The target is the bacterial death-on-curing protein.

Target sequence: MNFPDKFDVIAVHAQLIAVTGGSQGLRDEGTLESALAAPLNRLYYEQASLIICAATYAFHLTQAHAFIDGNKRIAAAITETFLETNGAQLDMSNEEIVTLFLDIAAGRMSRDDIEILFLQKVFLKDE

Starting minibinder sequence: SSRRRRRRRFSDDDDDFDDEDMKKLFIAARLAVFLYLMKKYLRKARAGEATDEDERIYRNLLELYEERIKKDPQYKEAMKIIKKQ

Folding the sequences together gives this model.
Amino acid sequence: MNFPDKFDVIAVHAQLIAVTGGSQGLRDEGTLESALAAPLNRLYYEQASLIICAATYAFHLTQAHAFIDGNKRIAAAITETFLETNGAQLDMSNEEIVTLFLDIAAGRMSRDDIEILFLQKVFLKDE
Amino acid sequence: SSRRRRRRRFSDDDDDFDDEDMKKLFIAARLAVFLYLMKKYLRKARAGEATDEDERIYRNLLELYEERIKKDPQYKEAMKIIKKQ
Repeated sequence: MNFPDKFDVIAVHAQLIAVTGGSQGLRDEGTLESALAAPLNRLYYEQASLIICAATYAFHLTQAHAFIDGNKRIAAAITETFLETNGAQLDMSNEEIVTLFLDIAAGRMSRDDIEILFLQKVFLKDE
Repeated sequence: SSRRRRRRRFSDDDDDFDDEDMKKLFIAARLAVFLYLMKKYLRKARAGEATDEDERIYRNLLELYEERIKKDPQYKEAMKIIKKQ
């Protein structure tokens, strides 16, 4: 299972803001580190599946508010790419993805809610 | 101070965009991550440093491009924006 590296996330966030707008900056590196560590901790201590790790990224990256701007954008992009690089895909439209991450940011979805959704929406690609 | 902290915790700039603009932002963000990882893999491959796992990741990224990104007009628009950067 391939996990995003902190320095790659920071670099991609800078590119994302440059392309899509907003203020550059990492507000709190410690909260970013904690959000990126959460799926790894669940894999190590709970034997979390790829799907559970993806849901954990979606929740913690969105809630961490580690960057000045683009927290929803980076959370969605990293979650989707984590699944794709690990041979899975999130079967949700672009509109559904936006709604999901707005709901997570607003506190309308718990981490457990996201896990249930991803168990229904994530599909492993055939080899 | 506590009011300031509650205000500072909102990420309202993203929330001010309409649904169509928000969709464009998310698509461009996904494409930016995709292009970053493609460049990273190609650099490793050119250096002779790509592992079997890197090759599998690259194949998954190429499949994503051919089956979804290349075919989706929304990503064509995002690609134009990224090329300007």

All structures and effects described here are computed predictions, not measurements.

## Round 1: A32I

The binder's Ala32 only grazes target Gln15. In what direction, if any, would A32I move binding?

Upward, by prediction, and this variant replaces the starting design as the baseline. Ile32 rests against target Gln15 and Val19, probably filling nonpolar space that alanine leaves open. Elsewhere, binder Glu67 gains a salt bridge to target Lys125, while binder Ile82 loses its packing against Val19.

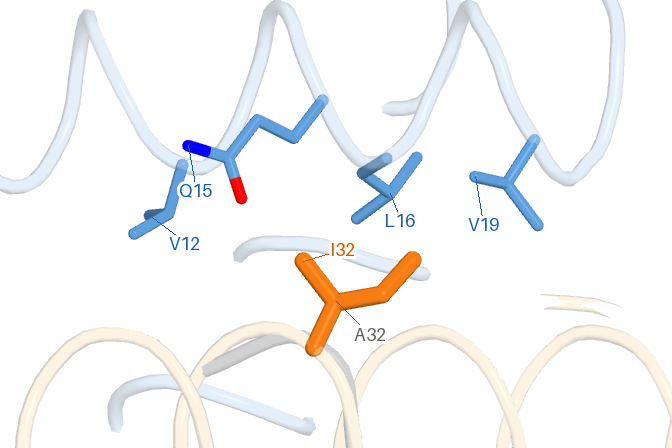
A32I, with the old side chain gray, the new one orange, and target Val12, Gln15, Leu16 and Val19 blue. These views use one predicted model apiece and draw its polar contacts as dashes; some don't hold up in repeat predictions, and the text doesn't count them.

## Round 2: D15Y+F26E+I27S+I32S

Binder Phe26 nestles among target Lys72, Arg73, Ala76, Val98 and Phe101. Binder Asp15 pairs with target Lys72, Ile27 meets target Asn94, and Ile32 meets target Gln15 and Val19. How would mutating all four affect the bound state?

It is predicted to be greatly destabilised, so the baseline stays. Glu26 leaves the ring's site and lies near the like-charged target Glu80. Tyr15 loses the salt bridge and Ser32 hardly reaches the target, though Ser27 hydrogen-bonds to Asn94. Lost hydrophobic packing is a likely cause, but no single mutation can be blamed.

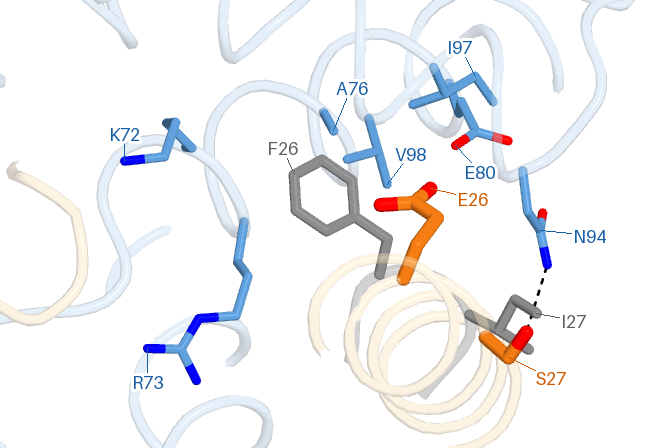
F26E+I27S beside target Lys72, Arg73, Glu80, Asn94 and Val98.

## Round 3: F10W+S11A+I27K+L64S

Binder Phe10 has no lasting partner, Ser11 brushes target Lys72, and Ile27 and Leu64 lean on target Asn94 and Glu84, respectively. Could these mutations boost affinity?

No, predicted binding stays level, and they are dropped. Lys27 still meets Asn94, Ser64 keeps Glu84 and adds a hydrogen bond, and Trp10 and Ala11 hold nothing steadily. Positions 27 and 64 face polar partners, which may explain their tolerance.

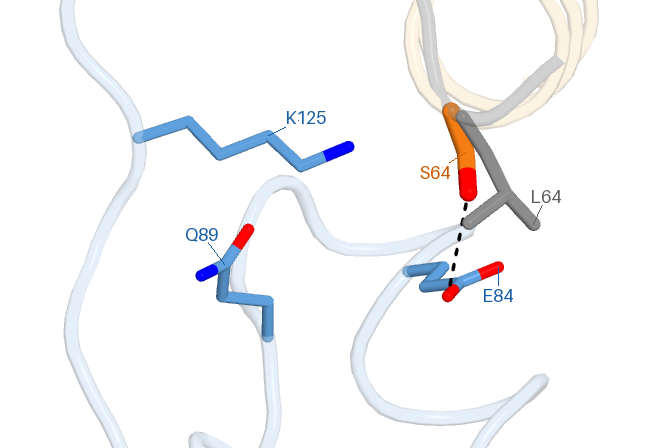
L64S with target Glu84, Gln89 and Lys125.

## Round 4: E63R

Binder Glu63 forms a salt bridge with target Lys125. How does E63R fare against the baseline?

It fares better in the prediction and is carried forward. Arg63 stays against Lys125 despite their like charges and forms a salt bridge with target Asp126. The longer, positive side chain seems to suit the acidic end of the target chain.

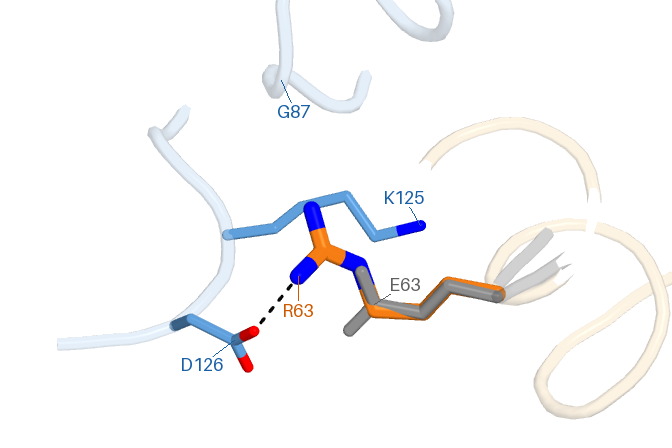
E63R with target Gly87, Lys125 and Asp126.

## Round 5: D12E

Asp12, in a binder loop, skims target Ile68 and Asp69. Which way, if any, would D12E move binding?

Predicted binding stays put, as does the baseline. Glu12 finds no stable partner, suggesting that this side chain contributes little at either length.

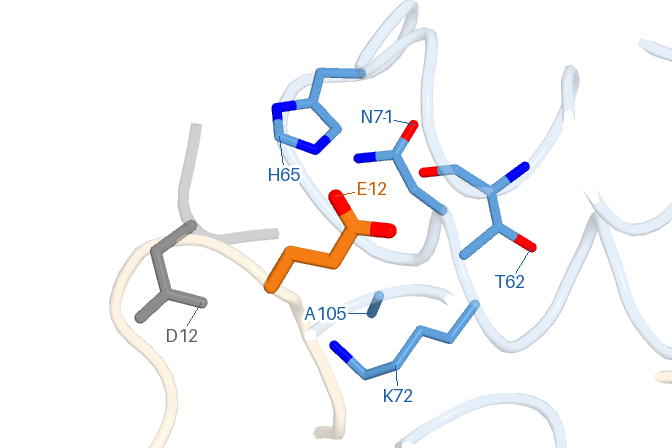
D12E with target His65, Asn71 and Lys72.

## Round 6: D72F

The binder's loop residue Asp72 lightly touches target Asn94. What impact would D72F have on the bound state?

The modelled complex is strongly destabilised, and the mutation is discarded. Phe72 makes no lasting target contact, and small packing changes appear across the interface. These do not clearly explain so large a drop; the loop may need a polar residue to hold its shape.

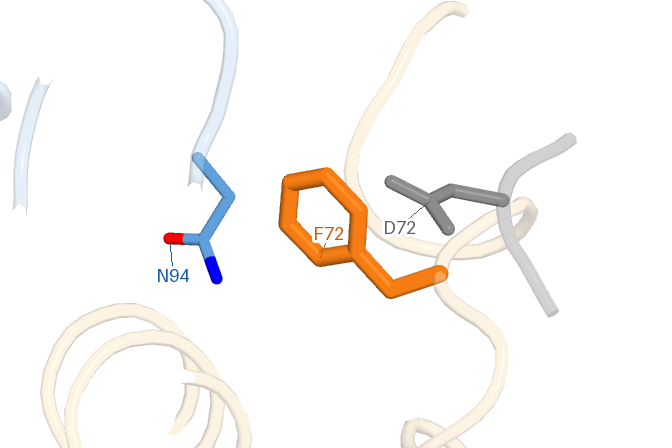
D72F with target Asn94.

## Round 7: F26M+L64A+D72N+I81Q

Binder Phe26 fills its site around target Ala76, and Leu64 meets target Glu84. Binder Asp72 and Ile81 graze target Asn94 and Val19, respectively. Could this set strengthen binding?

No, computed binding holds level, and the baseline is unchanged. Met26 retains target Lys72, Ala76 and Val98 but not Arg73 or Phe101. Ala64 still meets Glu84, while Asn72 and Gln81 engage little. Methionine plausibly preserves enough nonpolar bulk, and new packing by binder Phe34 against target Thr81 and Glu84 may compensate.

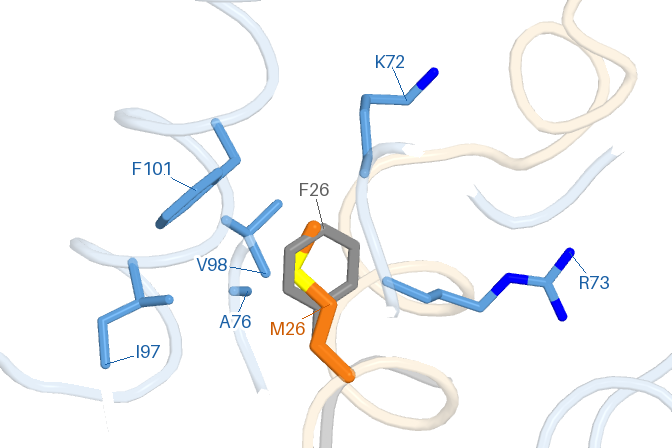
F26M among target Lys72, Arg73, Ala76, Val98 and Phe101.

## Round 8: D12F+M22Q+R30K+L37N

Binder Met22 lies against target Val98 and Leu102, and Arg30 bridges to target Glu80 and Glu84. Binder Asp12 skims target Ile68 and Asp69, and Leu37 target Thr81 and Thr85. How does this variant compare?

It is predicted to fare about equally and is not kept. Gln22 loses its contacts and Phe12 stays marginal, but Lys30 preserves the Glu80 salt bridge and Asn37 meets Thr81. Binder Phe17 now reaches Leu102, perhaps covering for the methionine.

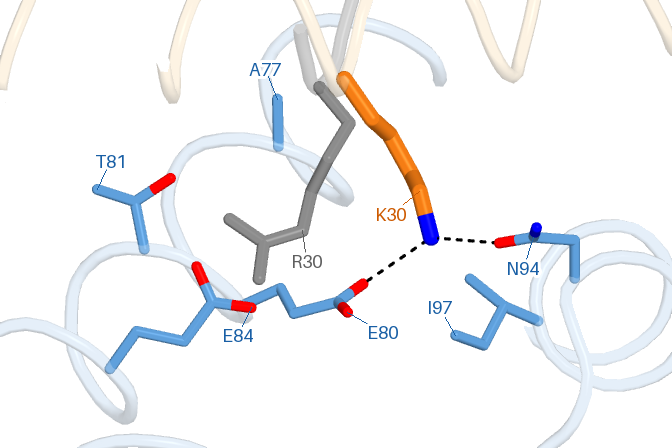
R30K with target Ala77, Glu80, Glu84 and Asn94.

## Round 9: M22H+L25I+R30I+Q85N

Binder Met22 touches target Val98 and Leu102, Leu25 target Thr20 and Arg73, Arg30 target Glu80 and Glu84, and Gln85 target Val19. Where would these mutations take binding?

Neither up nor down in the prediction, so the baseline stands. His22, Ile25 and Asn85 keep the same partners. Ile30 gives up the salt bridges but lies against target Ala77 and Glu80. Binder Arg68 now pairs with Glu80, which may offset the loss.

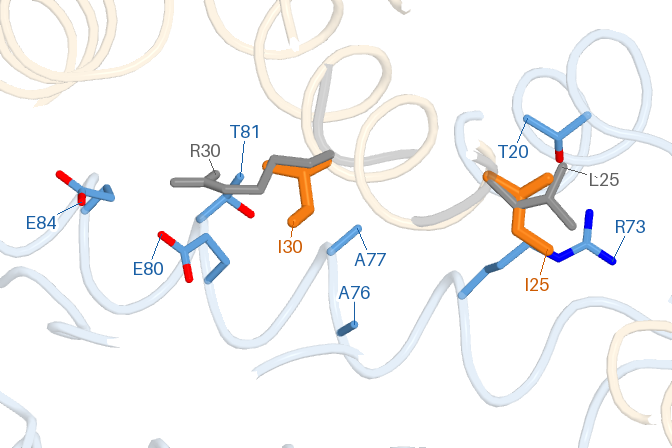
R30I+L25I with target Thr20, Arg73, Ala77 and Glu80.

## Round 10: D13N+A29K+Y36K+L64V

Binder Ala29 sits against target Leu16 and Arg73, while Tyr36 covers target Asp8, Ala11 and Val12. Binder Asp13 engages target Asp69, Asn71 and Lys72, and Leu64 meets target Glu84. How would the bound state respond to these mutations?

It is predicted to be severely destabilised, and the set is dropped. The binder cannot be placed reliably, so its new contacts are unknown. Lys29 might crowd a tight spot beside the positive Arg73, and Lys36 lacks an aromatic face, but neither effect is isolated.

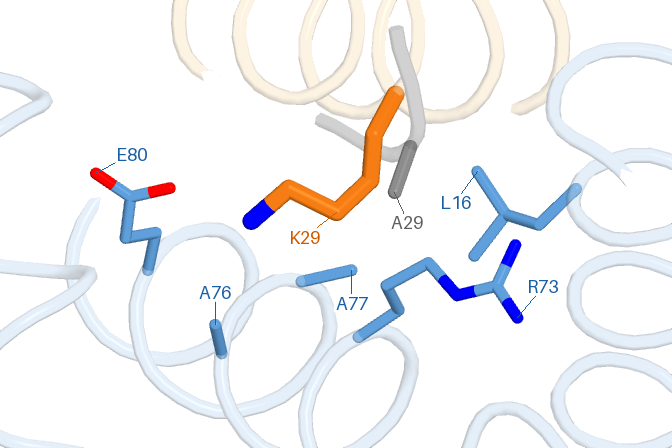
A29K with target Leu16, Arg73, Ala76 and Ala77.

## Round 11: I32Y

Binder Ile32 fits against target Gln15, Leu16 and Val19. Could I32Y raise affinity?

No, it is expected to reduce binding, and isoleucine stays. Tyr32 keeps Gln15 and Val19 but loses Leu16. A compact, branched side chain apparently matches this patch better than a long, flat one.

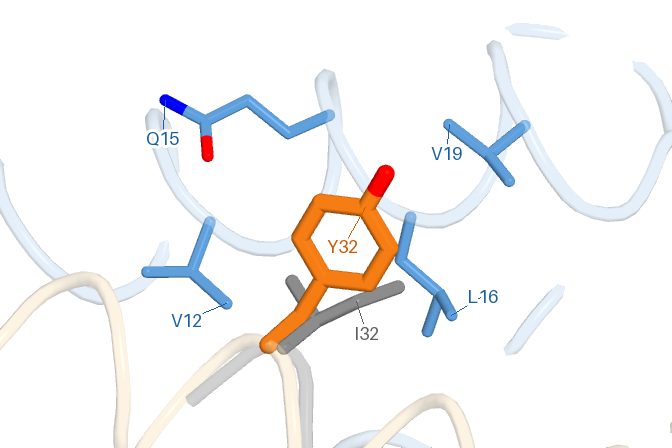
I32Y with target Gln15, Leu16 and Val19.

## Round 12: Y36W+R63Y+L64N+I82Y

Binder Tyr36 hydrogen-bonds to target Asp8, Arg63 pairs with target Asp126, Leu64 meets target Glu84, and Ile82 brushes target Val19. How does the variant fare with all four replaced?

It fares worse by computation and is set aside. Trp36 loses the Asp8 hydrogen bond and contact with target Ala11, and Tyr63 loses the salt bridge. New hydrogen bonds, from Asn64 to target Gln89 and Tyr82 to target Gln15, seem too little to compensate.

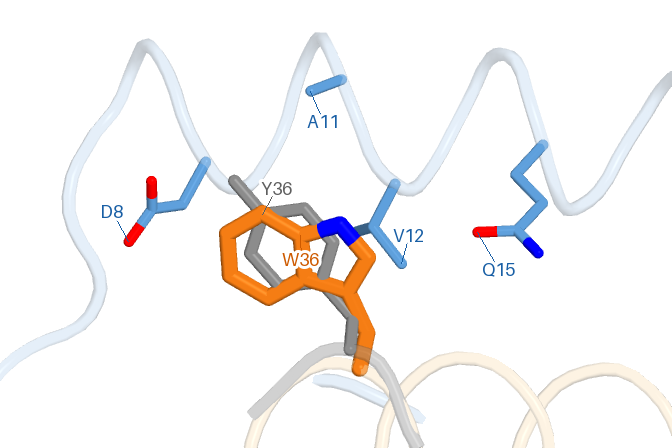
Y36W with target Asp8, Ala11, Val12 and Gln15.

## Round 13: D72E

Binder Asp72 only just reaches target Asn94. In what direction, if any, would D72E shift binding?

No shift is predicted, and aspartate remains. Glu72 has no steady partner, but it preserves the charge and polarity that may suit this loop.

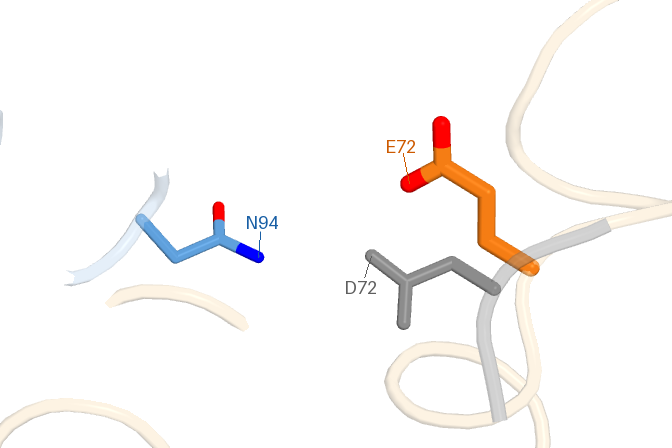
D72E with target Asn94.

## Round 14: A28D

Ala28, on the binder's second helix, grazes target Thr20. How would you characterise the impact of A28D on the bound state?

The modelled state is destabilised, so alanine stays. Asp28 makes fuller contact with Thr20 but gains no salt bridge. Partly burying an unpaired charge probably costs more than the contact returns.

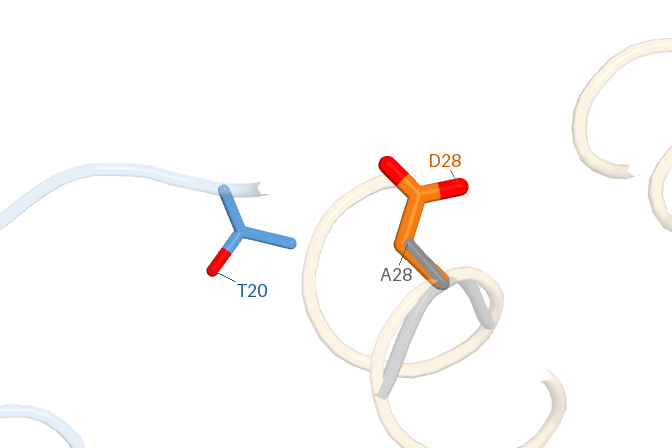
A28D with target Thr20.

## Round 15: L25I+V33A+N60R+Q74D

Binder Leu25 meets target Thr20 and Arg73, and Val33 meets target Val12, Ala77 and Thr81. Binder Asn60 hydrogen-bonds to the backbone of target Thr85, and Gln74 to target Asn94. Could this combination boost affinity?

Yes, predicted binding improves, and all four mutations enter the baseline. Arg60 keeps the backbone bond, extends along target Asn86 and Gly87, and forms a salt bridge with target Glu127. Ile25 and Asp74 retain their partners, while Ala33 makes only faint contact. Arginine's reach toward the acidic tail is a plausible reason, though it is not tested alone.

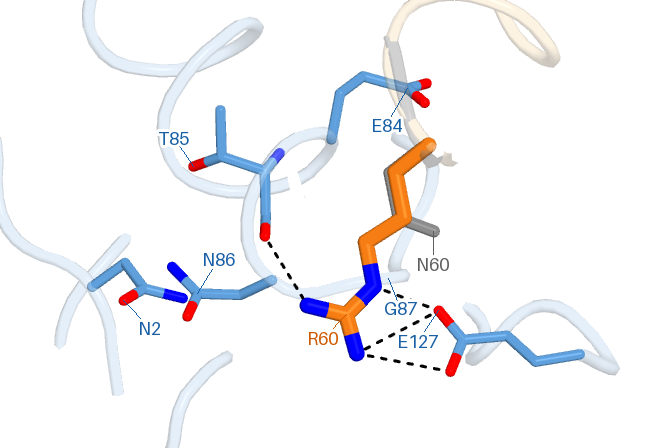
N60R with target Thr85, Asn86, Gly87 and Glu127.

## Round 16: A28H+I32L+R60N+D74Y

Binder Ala28 skims target Thr20, Ile32 covers target Gln15, Leu16 and Val19, Arg60 reaches from target Thr85 to Glu127, and Asp74 bonds to target Asn94. How does this variant compare with the baseline?

It is predicted to fare far worse and is rejected. Asn60 retains only the Thr85 backbone bond, and Tyr74 loses the Asn94 hydrogen bond. His28 presses on Thr20, while Leu32 keeps the same partners. The lost polar contacts may matter, as may added bulk at position 28.

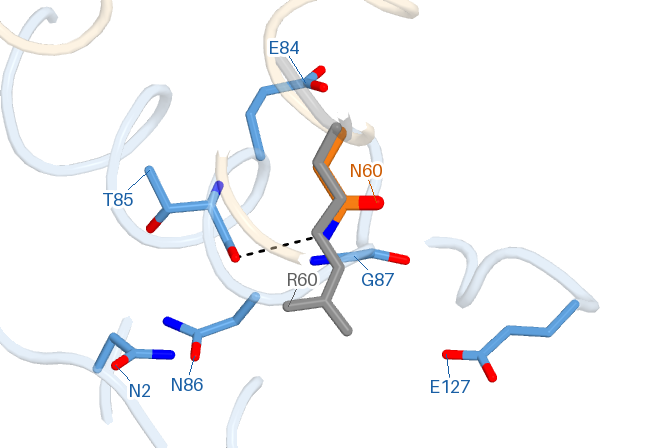
R60N with target Thr85, Asn86, Gly87 and Glu127.

## Round 17: F10G

Phe10, on the binder's first helix, has no persistent target contact. Which way would F10G move binding, if at all?

Computed binding stays put, and the baseline is retained. Gly10 also has no partner, so the ring appears dispensable to the interface.

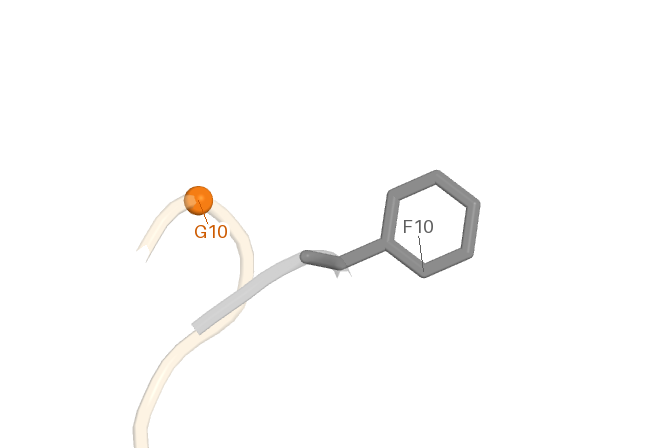
F10G, with no target residue near enough to draw.

## Round 18: R9G

Binder Arg9 brushes target Ser23. What would R9G do to the bound state?

It is essentially unaltered in the prediction, and the mutation is not adopted. Gly9 loses that glancing contact, which presumably contributes little.

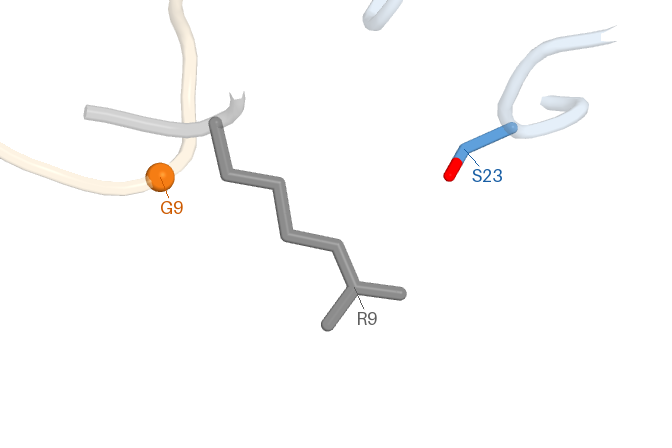
R9G with target Ser23.

## Round 19: E67R

In the baseline, binder Glu67 only lightly touches target Lys125. Could E67R improve affinity?

No, binding is expected to stay level, and glutamate remains. Arg67 sits near the like-charged Lys125 without gaining an acidic partner, while binder Arg63 loses contact with that lysine. One repulsion may simply replace another.

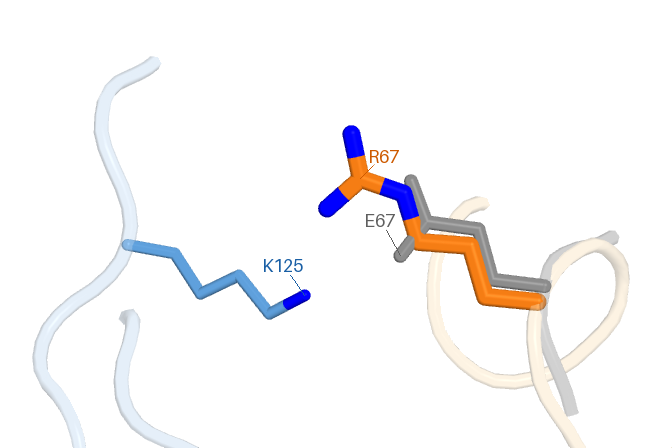
E67R with target Lys125.

## What does this target want from a binder?

The best design comes from round 15 and carries L25I+A32I+V33A+N60R+E63R+Q74D. It is predicted to bind far better than the start, with a confidently modelled interface.

Final sequence: SSRRRRRRRFSDDDDDFDDEDMKKIFIAARLIAFLYLMKKYLRKARAGEATDEDERIYRRLLRLYEERIKKDPDYKEAMKIIKKQ

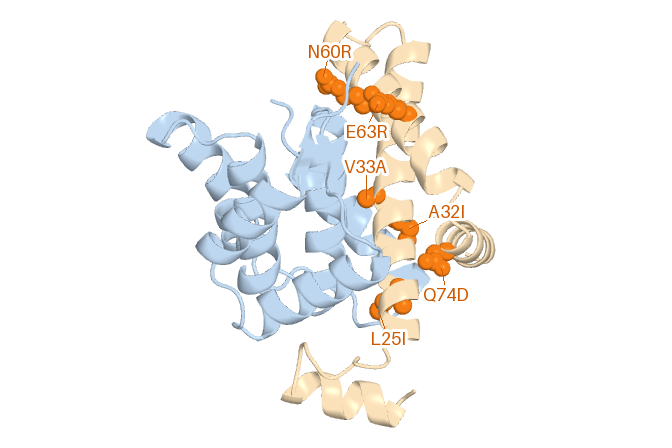
The final complex, with the target pale blue, the binder pale orange and side chains that differ from the start as orange spheres.

The predictions favor a largely nonpolar face on the binder's second helix. Phe26 fills the site around target Ala76, Val98 and Phe101, Ile32 covers target Gln15, Leu16 and Val19, and Tyr36 combines packing with a hydrogen bond to target Asp8. Binder position 25 accepts leucine or isoleucine, methionine is tolerated at 26 in one combination, and alanine remains the best-supported choice at 28 and 29.

Around that face, they favor long, positive side chains that reach acidic partners. Binder Arg30 and Arg68 pair with target Glu80, and Lys40 with target Asp8, while binder Arg60 and Arg63 engage the target's tail at Glu127 and Asp126. Polar residues suit binder positions 72 and 74, where both final aspartates hydrogen-bond to target Asn94.

On the binder, the predictions disfavor aspartate at 28, tyrosine at 32 and especially phenylalanine at 72. Charges at 26, 29 or 36 also look risky, although that evidence comes only from combined mutations. The changes tried at 9, 10, 12 and 67 offer no predicted gain.